A phenylalanine on one of the target's helices lends an aromatic surface to a site that also takes in an alanine- and serine-containing loop and several acidic side chains. The target is a GCN5-related N-acetyltransferase from Enterobacterales, possibly a single domain of it, and the binder is an antibody Fv.

Target sequence: MSLNENAPENALIRQATIEDVPRILELHFAGLQETNSCSADSSLDADLYQFAQHYQRDDARFVVAVSRQEIIVGMGAVVSVAADHYEIKRMRVASHCRRQGIAQQILDELLTFATRHHPLWDILLDSSQTQTAAHRLYENNGFVCYGEALIGGDIPSYLFRRPGLSSTAQ

Starting design: VH: QVQLVQSGAEVKKPGASVKVSCKASGYTFTEHHMNWVRQAPGQGLEWMGNIIPAVGITNYNEKFKNRVTMTRDTSTSTVYMELSSLRSEDTAVYYCARIYNSAFDYWGQGTLVTVSS VL: DIVMTQSPDSLAVSLGERATINCKSSQSLYNIKERKNLLTWYQQKPGQPPKLLIYWASTRASGVPDRFSGSGSGTDFTLTISSLQAEDVAVYYCQNTGSRTLTFGGGTKVEIK

In silico complex, binder last:
Amino acid sequence: MSLNENAPENALIRQATIEDVPRILELHFAGLQETNSCSADSSLDADLYQFAQHYQRDDARFVVAVSRQEIIVGMGAVVSVAADHYEIKRMRVASHCRRQGIAQQILDELLTFATRHHPLWDILLDSSQTQTAAHRLYENNGFVCYGEALIGGDIPSYLFRRPGLSSTAQ
Amino acid sequence: QVQLVQSGAEVKKPGASVKVSCKASGYTFTEHHMNWVRQAPGQGLEWMGNIIPAVGITNYNEKFKNRVTMTRDTSTSTVYMELSSLRSEDTAVYYCARIYNSAFDYWGQGTLVTVSS
Amino acid sequence: DIVMTQSPDSLAVSLGERATINCKSSQSLYNIKERKNLLTWYQQKPGQPPKLLIYWASTRASGVPDRFSGSGSGTDFTLTISSLQAEDVAVYYCQNTGSRTLTFGGGTKVEIK
Repeated sequence: MSLNENAPENALIRQATIEDVPRILELHFAGLQETNSCSADSSLDADLYQFAQHYQRDDARFVVAVSRQEIIVGMGAVVSVAADHYEIKRMRVASHCRRQGIAQQILDELLTFATRHHPLWDILLDSSQTQTAAHRLYENNGFVCYGEALIGGDIPSYLFRRPGLSSTAQ
Repeated sequence: QVQLVQSGAEVKKPGASVKVSCKASGYTFTEHHMNWVRQAPGQGLEWMGNIIPAVGITNYNEKFKNRVTMTRDTSTSTVYMELSSLRSEDTAVYYCARIYNSAFDYWGQGTLVTVSS
Repeated sequence: DIVMTQSPDSLAVSLGERATINCKSSQSLYNIKERKNLLTWYQQKPGQPPKLLIYWASTRASGVPDRFSGSGSGTDFTLTISSLQAEDVAVYYCQNTGSRTLTFGGGTKVEIK
């Protein structure tokens, strides 16, 4: 049974620190392995290996979800790209903690960061075509699929865009 | 200075197993994936798989998936490749190689494994 | 798996002349997000491990002489040695680094004519 009676909706979302990187790597690669999506080429993971350079910046936010047992069970990040849009990346929830609103809590924090800093910027992401629950999460939060690409050379993925908030001005 | 030093040559009979080591130095061991490549005498290069030292996760070429096991020891910065059920066509030089910028930038010196009946 | 096809299998070139080696992949190696062709070239001399020459199709690795250059995109790639030197006698391999299974070309042996 994959249900965990102690997996709570009330995970604490906080900014990640350098000390979190070992657990971040575990979540990242375990998730990729579940979908047979690990690439032999580690260059696709360089941002996690060089965490401070990529995520300890004013224009980026990497968060982790921490259970009541103080265990990291989820993560996600948002970064600015070319001073014109945001990209969400590294979204993951531990398999035994899914379907409990943790991914939504993470996404809410990232969207709050992005809209507070640059409310007019689009937010982009890609997601493997096999991650159907993730696709529904993004669609429910204003993302629209606008294309497809092979990520890592052979991983079919959808490309998603959330338009900036300028369309809501009245 | 990055250096990959492999264990010495081995002679094995068909059906045996071999375990080759690769000790890394000169960089942060857990920040790079380690790959294994073999080359039969007079032949080209064949990728066997990799291991992610930070977490111990492996990805194998389907050709070897049922016979290869890759492990690592982070306390000694060493990766291992074990190939079981050896056949004469497994006679080759086995290399470990580090990846950087989507390329194998440093290679071990190679380990000759000879399988003869 | 992405099949990598090198041509020719062997090449004899006079000292100081141009050597040209071709590599074709069965699928595009262009990575849209990285904006790079994930194709790598190696040189291998007898009794030695391969040595990195070119990565991202056209970027020379540190310490590689200017006479080595890589070009091409998508599925068609070329390694050029503009003026062959005696120390360039080797086997040259292209490699796909853009997919889950990393695959090598069959190699091109370069000799002095």

None of these binders has been made or tested; every structure and binding effect is computed. Numbering runs sequentially along each chain. Antibody residues are marked HC (heavy chain) or LC (light chain), and unmarked residues belong to the target. Each round is compared with the working design, the best so far.

## Round 1: HC H33R

HC His33, in CDR-H1, rests against Phe29, Ser42 and Tyr49 and hydrogen-bonds to Tyr49. What happens if it becomes arginine?

Prediction: The edit is strongly deleterious, and the variant cannot be placed reliably on the target. A long, charged chain probably fits poorly where a compact ring lay between aromatic residues.

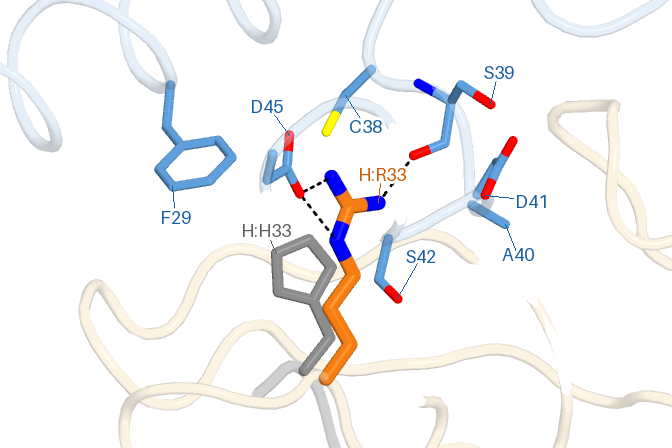
HC H33R near Phe29, Ser42 and Asp45, with the old side chain gray, the new one orange and target residues blue, as in all close-ups. Each close-up shows one of several predicted models, with close polar atoms joined by dashes; only those that persist from model to model count as bonds in the text.

## Round 2: HC I52M + N59T

In CDR-H2, HC Ile52 lies against Phe29, while HC Asn59 only grazes Cys38. How do methionine and threonine fare in their places?

Prediction: Together they are expected to reduce affinity, and the binding geometry becomes uncertain. Isoleucine's branched shape may suit Phe29 better, but either edit could be responsible.

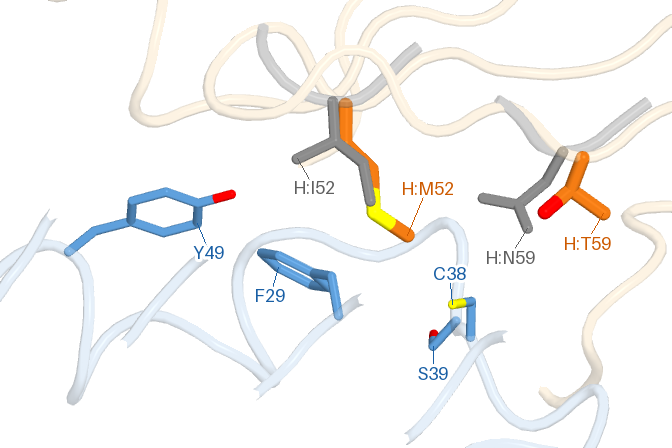
HC I52M + N59T with Phe29, Cys38, Ser39 and Tyr49.

## Round 3: LC K33I + G98Y

LC Lys33, in CDR-L1, forms salt bridges with Glu87 and Asp126 and leans on Ile151. LC Gly98, in CDR-L3, skims Gly152, Gly153 and Asp154. What comes of substituting isoleucine and tyrosine?

Prediction: The pair impairs binding. LC Tyr98 meets Gly152 and Gly153 and hydrogen-bonds to the backbone of Leu150 and Gly153, and contacts appear elsewhere with Ser37 and Ser42. LC Ile33, however, only brushes Asp126 and Ile151. The lost salt bridges may outweigh the gains.

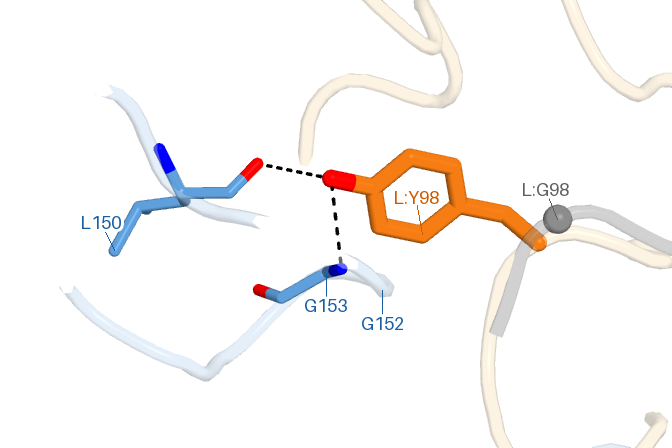
LC G98Y with Leu150, Gly152 and Gly153.

## Round 4: HC H33R + S102A

HC His33 contacts Phe29, Ser42 and Tyr49, and HC Ser102, in CDR-H3, hydrogen-bonds to Asp41. How does arginine at the first position combine with alanine at the second?

Prediction: Binding diminishes, and no dependable arrangement emerges. The arginine is the likely cause, given round 1. The setback is milder than with arginine alone, which the contacts do not explain.

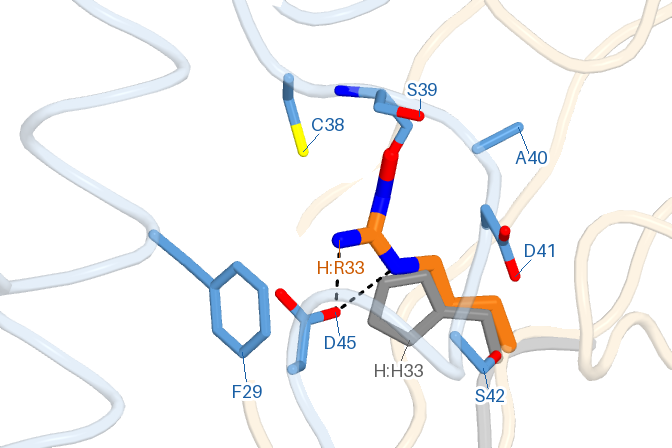
HC H33R with Phe29, the Cys38–Ser42 stretch and Asp45.

## Round 5: HC H33L

What if leucine takes over from HC His33 beside Phe29, Ser42 and Tyr49?

Prediction: Affinity is expected to fall sharply, with no trustworthy model of the complex. Leucine lacks both the flat ring and the ability to hydrogen-bond to Tyr49. Taken with arginine, this suggests that the position needs histidine's combination of shape and polarity.

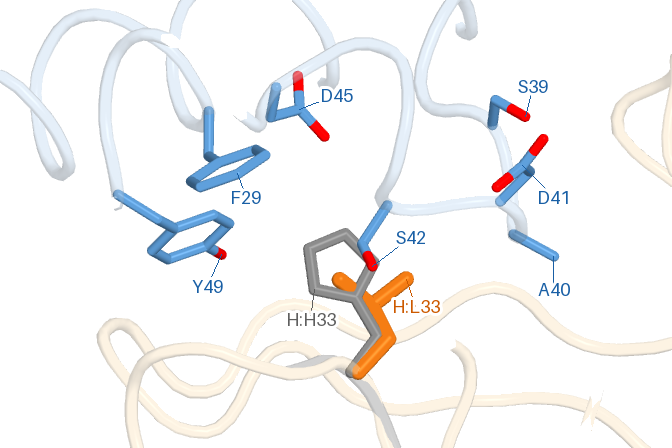
HC H33L, laid onto the earlier design's pose, with Phe29, Ser42 and Tyr49.

## Round 6: HC I52Y

HC Ile52 presents an aliphatic surface to Phe29. How does a tyrosine ring compare?

Prediction: It severely impairs binding, leaving the antibody's placement unresolved. The space may be shaped for a compact, branched side chain, which would also fit the methionine result in round 2.

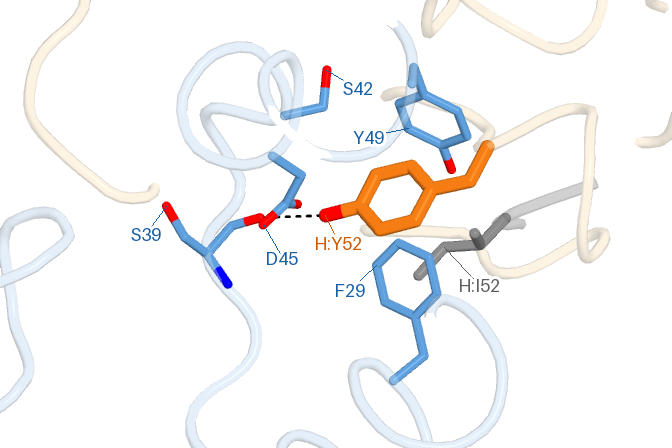
HC I52Y with Phe29, Ser39, Ser42, Asp45 and Tyr49.

## Round 7: HC I57S + LC K33E

HC Ile57, in CDR-H2, touches Phe29, and LC Lys33 pairs with Glu87 and Asp126. What follows when they become serine and glutamate?

Prediction: The combination is deleterious and yields no reliable complex. Serine offers Phe29 less nonpolar surface, and glutamate would bring negative charge to an acidic patch. Either could account for the loss.

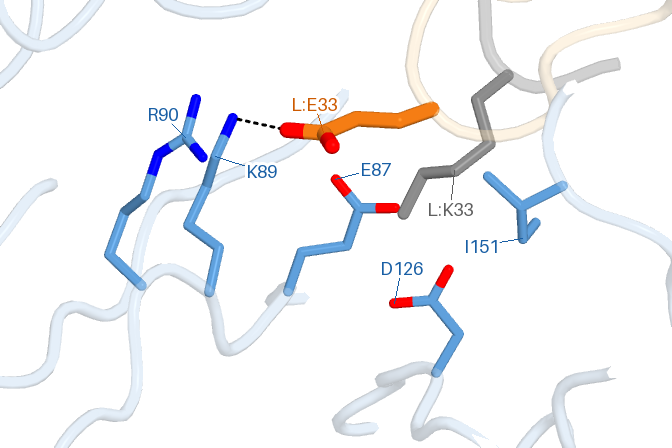
LC K33E with Glu87, Lys89, Arg90, Asp126 and Ile151.

## Round 8: HC I57L + S102T

HC Ile57 sits against Phe29, and HC Ser102 hydrogen-bonds to Asp41. What do their close relatives, leucine and threonine, do?

Prediction: These edits are expected to reduce affinity, and the fit to the target is uncertain. Each alters side-chain branching, which might disturb packing, but their effects cannot be separated.

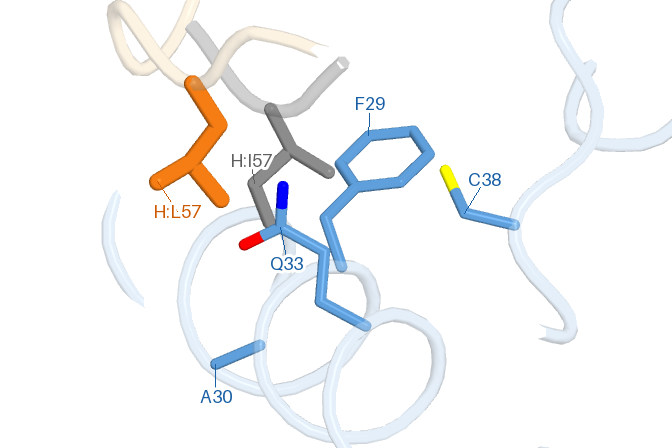
HC I57L with Phe29, Ala30, Gln33 and Cys38.

## Round 9: LC K33Y

LC Lys33 reaches Glu87 and Asp126 while lying along Ile151. How does tyrosine behave there?

Prediction: This edit alone diminishes binding, and no convincing bound structure results. Tyrosine cannot form salt bridges. Like the isoleucine and glutamate variants, it suggests that these acidic strand residues favor a positive partner.

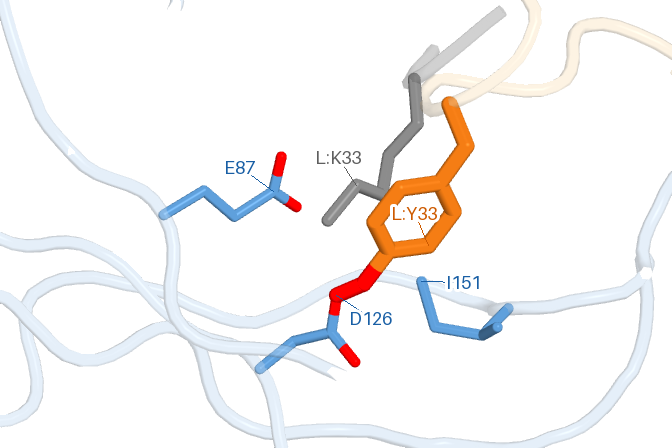
LC K33Y with Glu87, Asp126 and Ile151.

## Round 10: HC E31L

HC Glu31, in CDR-H1, lies against Tyr49. What is the effect of leucine in its place?

Prediction: Leucine impairs binding, and the orientation of the complex is in doubt. The contacts offer no clear reason, but touching an aromatic ring need not mean that a position prefers a hydrophobic residue.

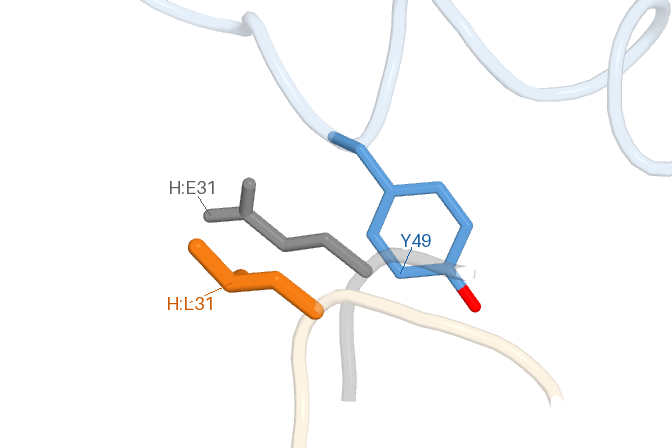
HC E31L beside Tyr49.

## Round 11: HC E31T + I99Q

HC Glu31 touches Tyr49, and HC Ile99, in CDR-H3, rests on Asp41. How do threonine and glutamine perform?

Prediction: A large drop in affinity is expected, with no credible placement on the target. Threonine may fall short of Tyr49, and glutamine may add an unsatisfied polar group against the loop. Neither edit is isolated.

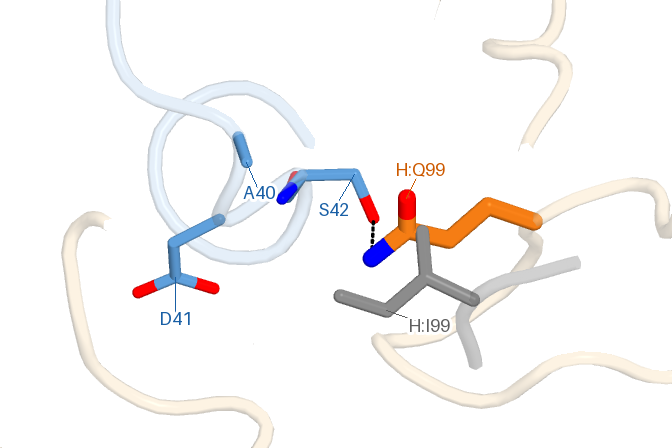
HC I99Q with Ala40, Asp41 and Ser42.

## Round 12: HC I57F

HC Ile57 contacts Phe29. What does phenylalanine do at this position?

Prediction: It improves binding, and the edit enters the working design. HC Phe57 spans Phe29, Ala30 and Gln33, probably because a broad ring covers more of the helix face than smaller side chains can. Elsewhere, the backbone of HC Asn101 gains a hydrogen bond to Ser43, and LC Ile32 meets Ala149.

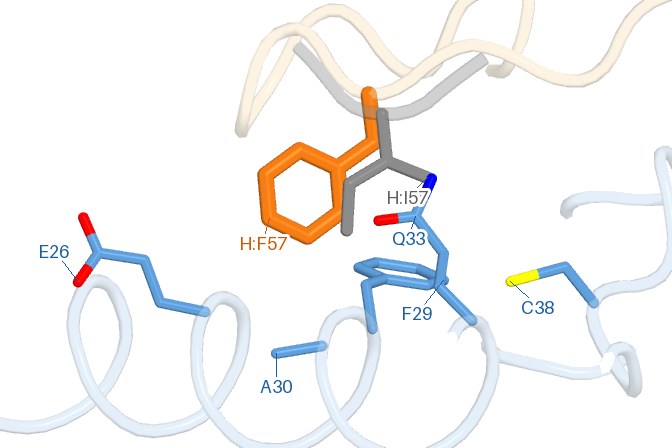
HC I57F with Glu26, Phe29, Ala30, Gln33 and Cys38.

## Round 13: HC I99L

In the working design, HC Ile99 now lies on Ala40 and Asp41, and its backbone hydrogen-bonds to Ser42. What changes with its isomer, leucine?

Prediction: The edit greatly boosts binding and is carried forward. HC Leu99 keeps those contacts and adds a backbone-to-backbone hydrogen bond with Ser42. HC His32 gains a hydrogen bond to Ser42, HC Tyr100 settles against that serine, and HC His33 trades a bond to the Ala40 backbone for one to the Ser39 backbone. The bond from HC Ser102 to Asp41 is lost, as is contact between LC Glu34 and Leu44.

Moving the branch point away from the backbone, while staying nonpolar, may let CDR-H3 sit more closely on this stretch.

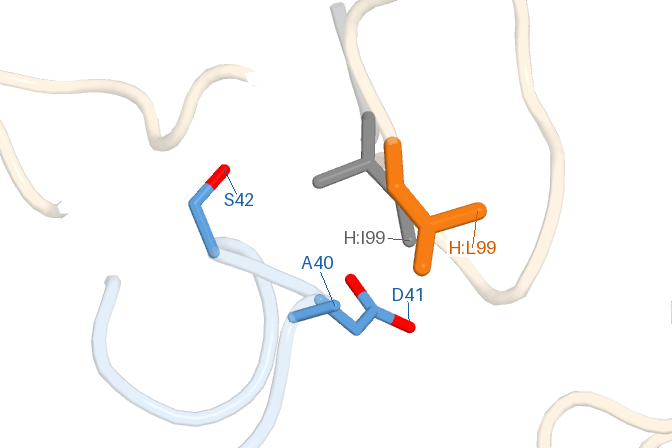
HC I99L with Ala40, Asp41 and Ser42.

## Round 14: HC N50H + F57Y

In CDR-H2, HC Asn50 touches Ala40, and HC Phe57 covers Phe29, Ala30 and Gln33. What do histidine and tyrosine bring?

Prediction: The pair is beneficial, and both edits join the working design. HC His50 lies against Ser39 and Ala40 and hydrogen-bonds to the Ser39 backbone. HC Tyr57 keeps the helix contacts and adds a hydrogen bond to Glu26. HC Asn35 also gains a bond to the Ala40 backbone, and HC Ile52 reaches Cys38. Both new rings combine packing with polar bonding, a plausible source of the gain, though neither can be credited alone.

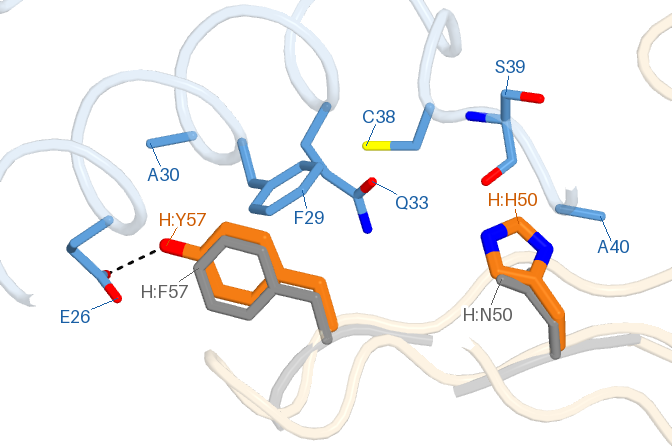
HC N50H + F57Y with Glu26, Phe29, Gln33, Ser39 and Ala40.

## Round 15: LC R100K

LC Arg100, in CDR-L3, touches Ser37 and engages Asp154 through a salt bridge and a hydrogen bond from its own backbone. How does lysine compare?

Prediction: The edit is neutral, so the working design keeps arginine. LC Lys100 leaves Asp154, resting on Asn36 and hydrogen-bonding to its backbone. The new contacts may roughly offset the old.

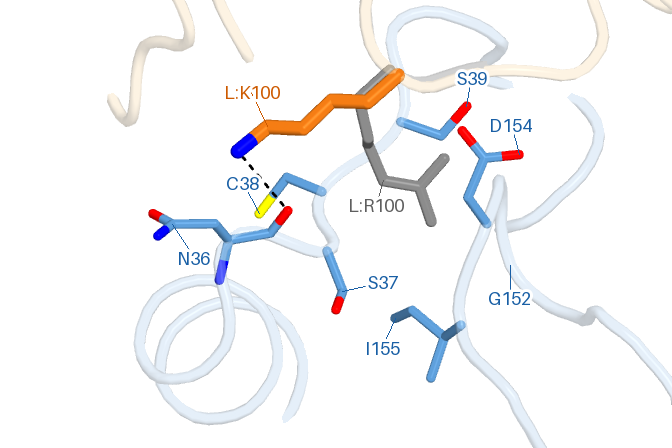
LC R100K with Asn36, Ser37 and Asp154.

## Round 16: HC N35K

HC Asn35, in CDR-H1, hydrogen-bonds to the Ala40 backbone. What happens with lysine there?

Prediction: Lysine is strongly deleterious. It keeps the bond and presses against Ala40, while HC Ser102 bonds to Asp41 and LC Leu102 touches Ala40. But HC His50 loses its hold on Ser39, and HC His32 loses its bond to Ser42. The longer, charged chain probably crowds the loop and unsettles neighboring contacts.

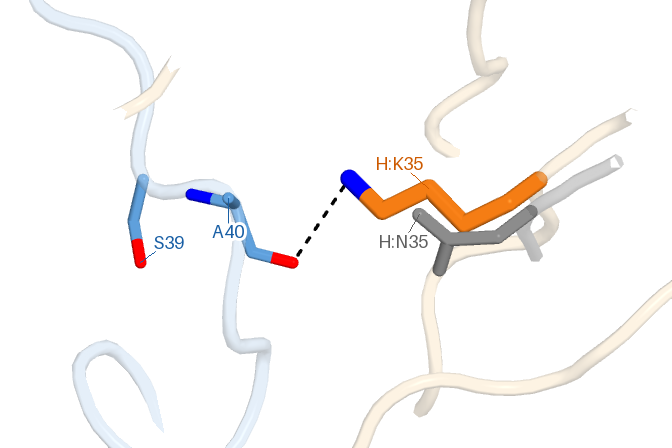
HC N35K with Ser39 and Ala40.

## What the predictions favor

The best design is that of round 14, carrying HC N50H + I57Y + I99L. It is predicted to bind far better than the start, and its interface is modelled with confidence.

Final design: VH: QVQLVQSGAEVKKPGASVKVSCKASGYTFTEHHMNWVRQAPGQGLEWMGHIIPAVGYTNYNEKFKNRVTMTRDTSTSTVYMELSSLRSEDTAVYYCARLYNSAFDYWGQGTLVTVSS VL: DIVMTQSPDSLAVSLGERATINCKSSQSLYNIKERKNLLTWYQQKPGQPPKLLIYWASTRASGVPDRFSGSGSGTDFTLTISSLQAEDVAVYYCQNTGSRTLTFGGGTKVEIK

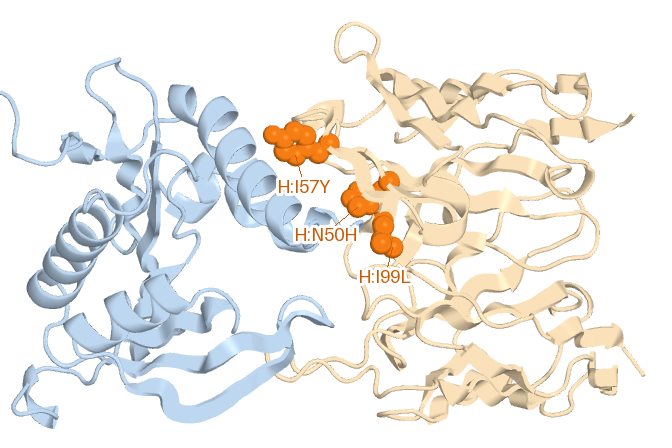
The final complex, with the target pale blue, the binder pale orange and side chains that differ from the start as orange spheres.

Around Phe29, the predictions favor an aromatic ring at HC 57, with tyrosine able to reach Glu26, and compact isoleucine at HC 52. Toward Tyr49, they favor histidine at HC 33 and retaining glutamate at HC 31.

Along Ser39 to Ser43, they favor close packing and hydrogen bonds, often involving backbone atoms: leucine at HC 99, short, polar asparagine at HC 35 and, judged only alongside the tyrosine edit, histidine at HC 50. The acidic Glu87 and Asp126 appear to want lysine at LC 33, while LC 100 accepts arginine or lysine.

The predictions argue against arginine or leucine at HC 33, a bulky ring at HC 52, lysine at HC 35 and removing the positive charge at LC 33.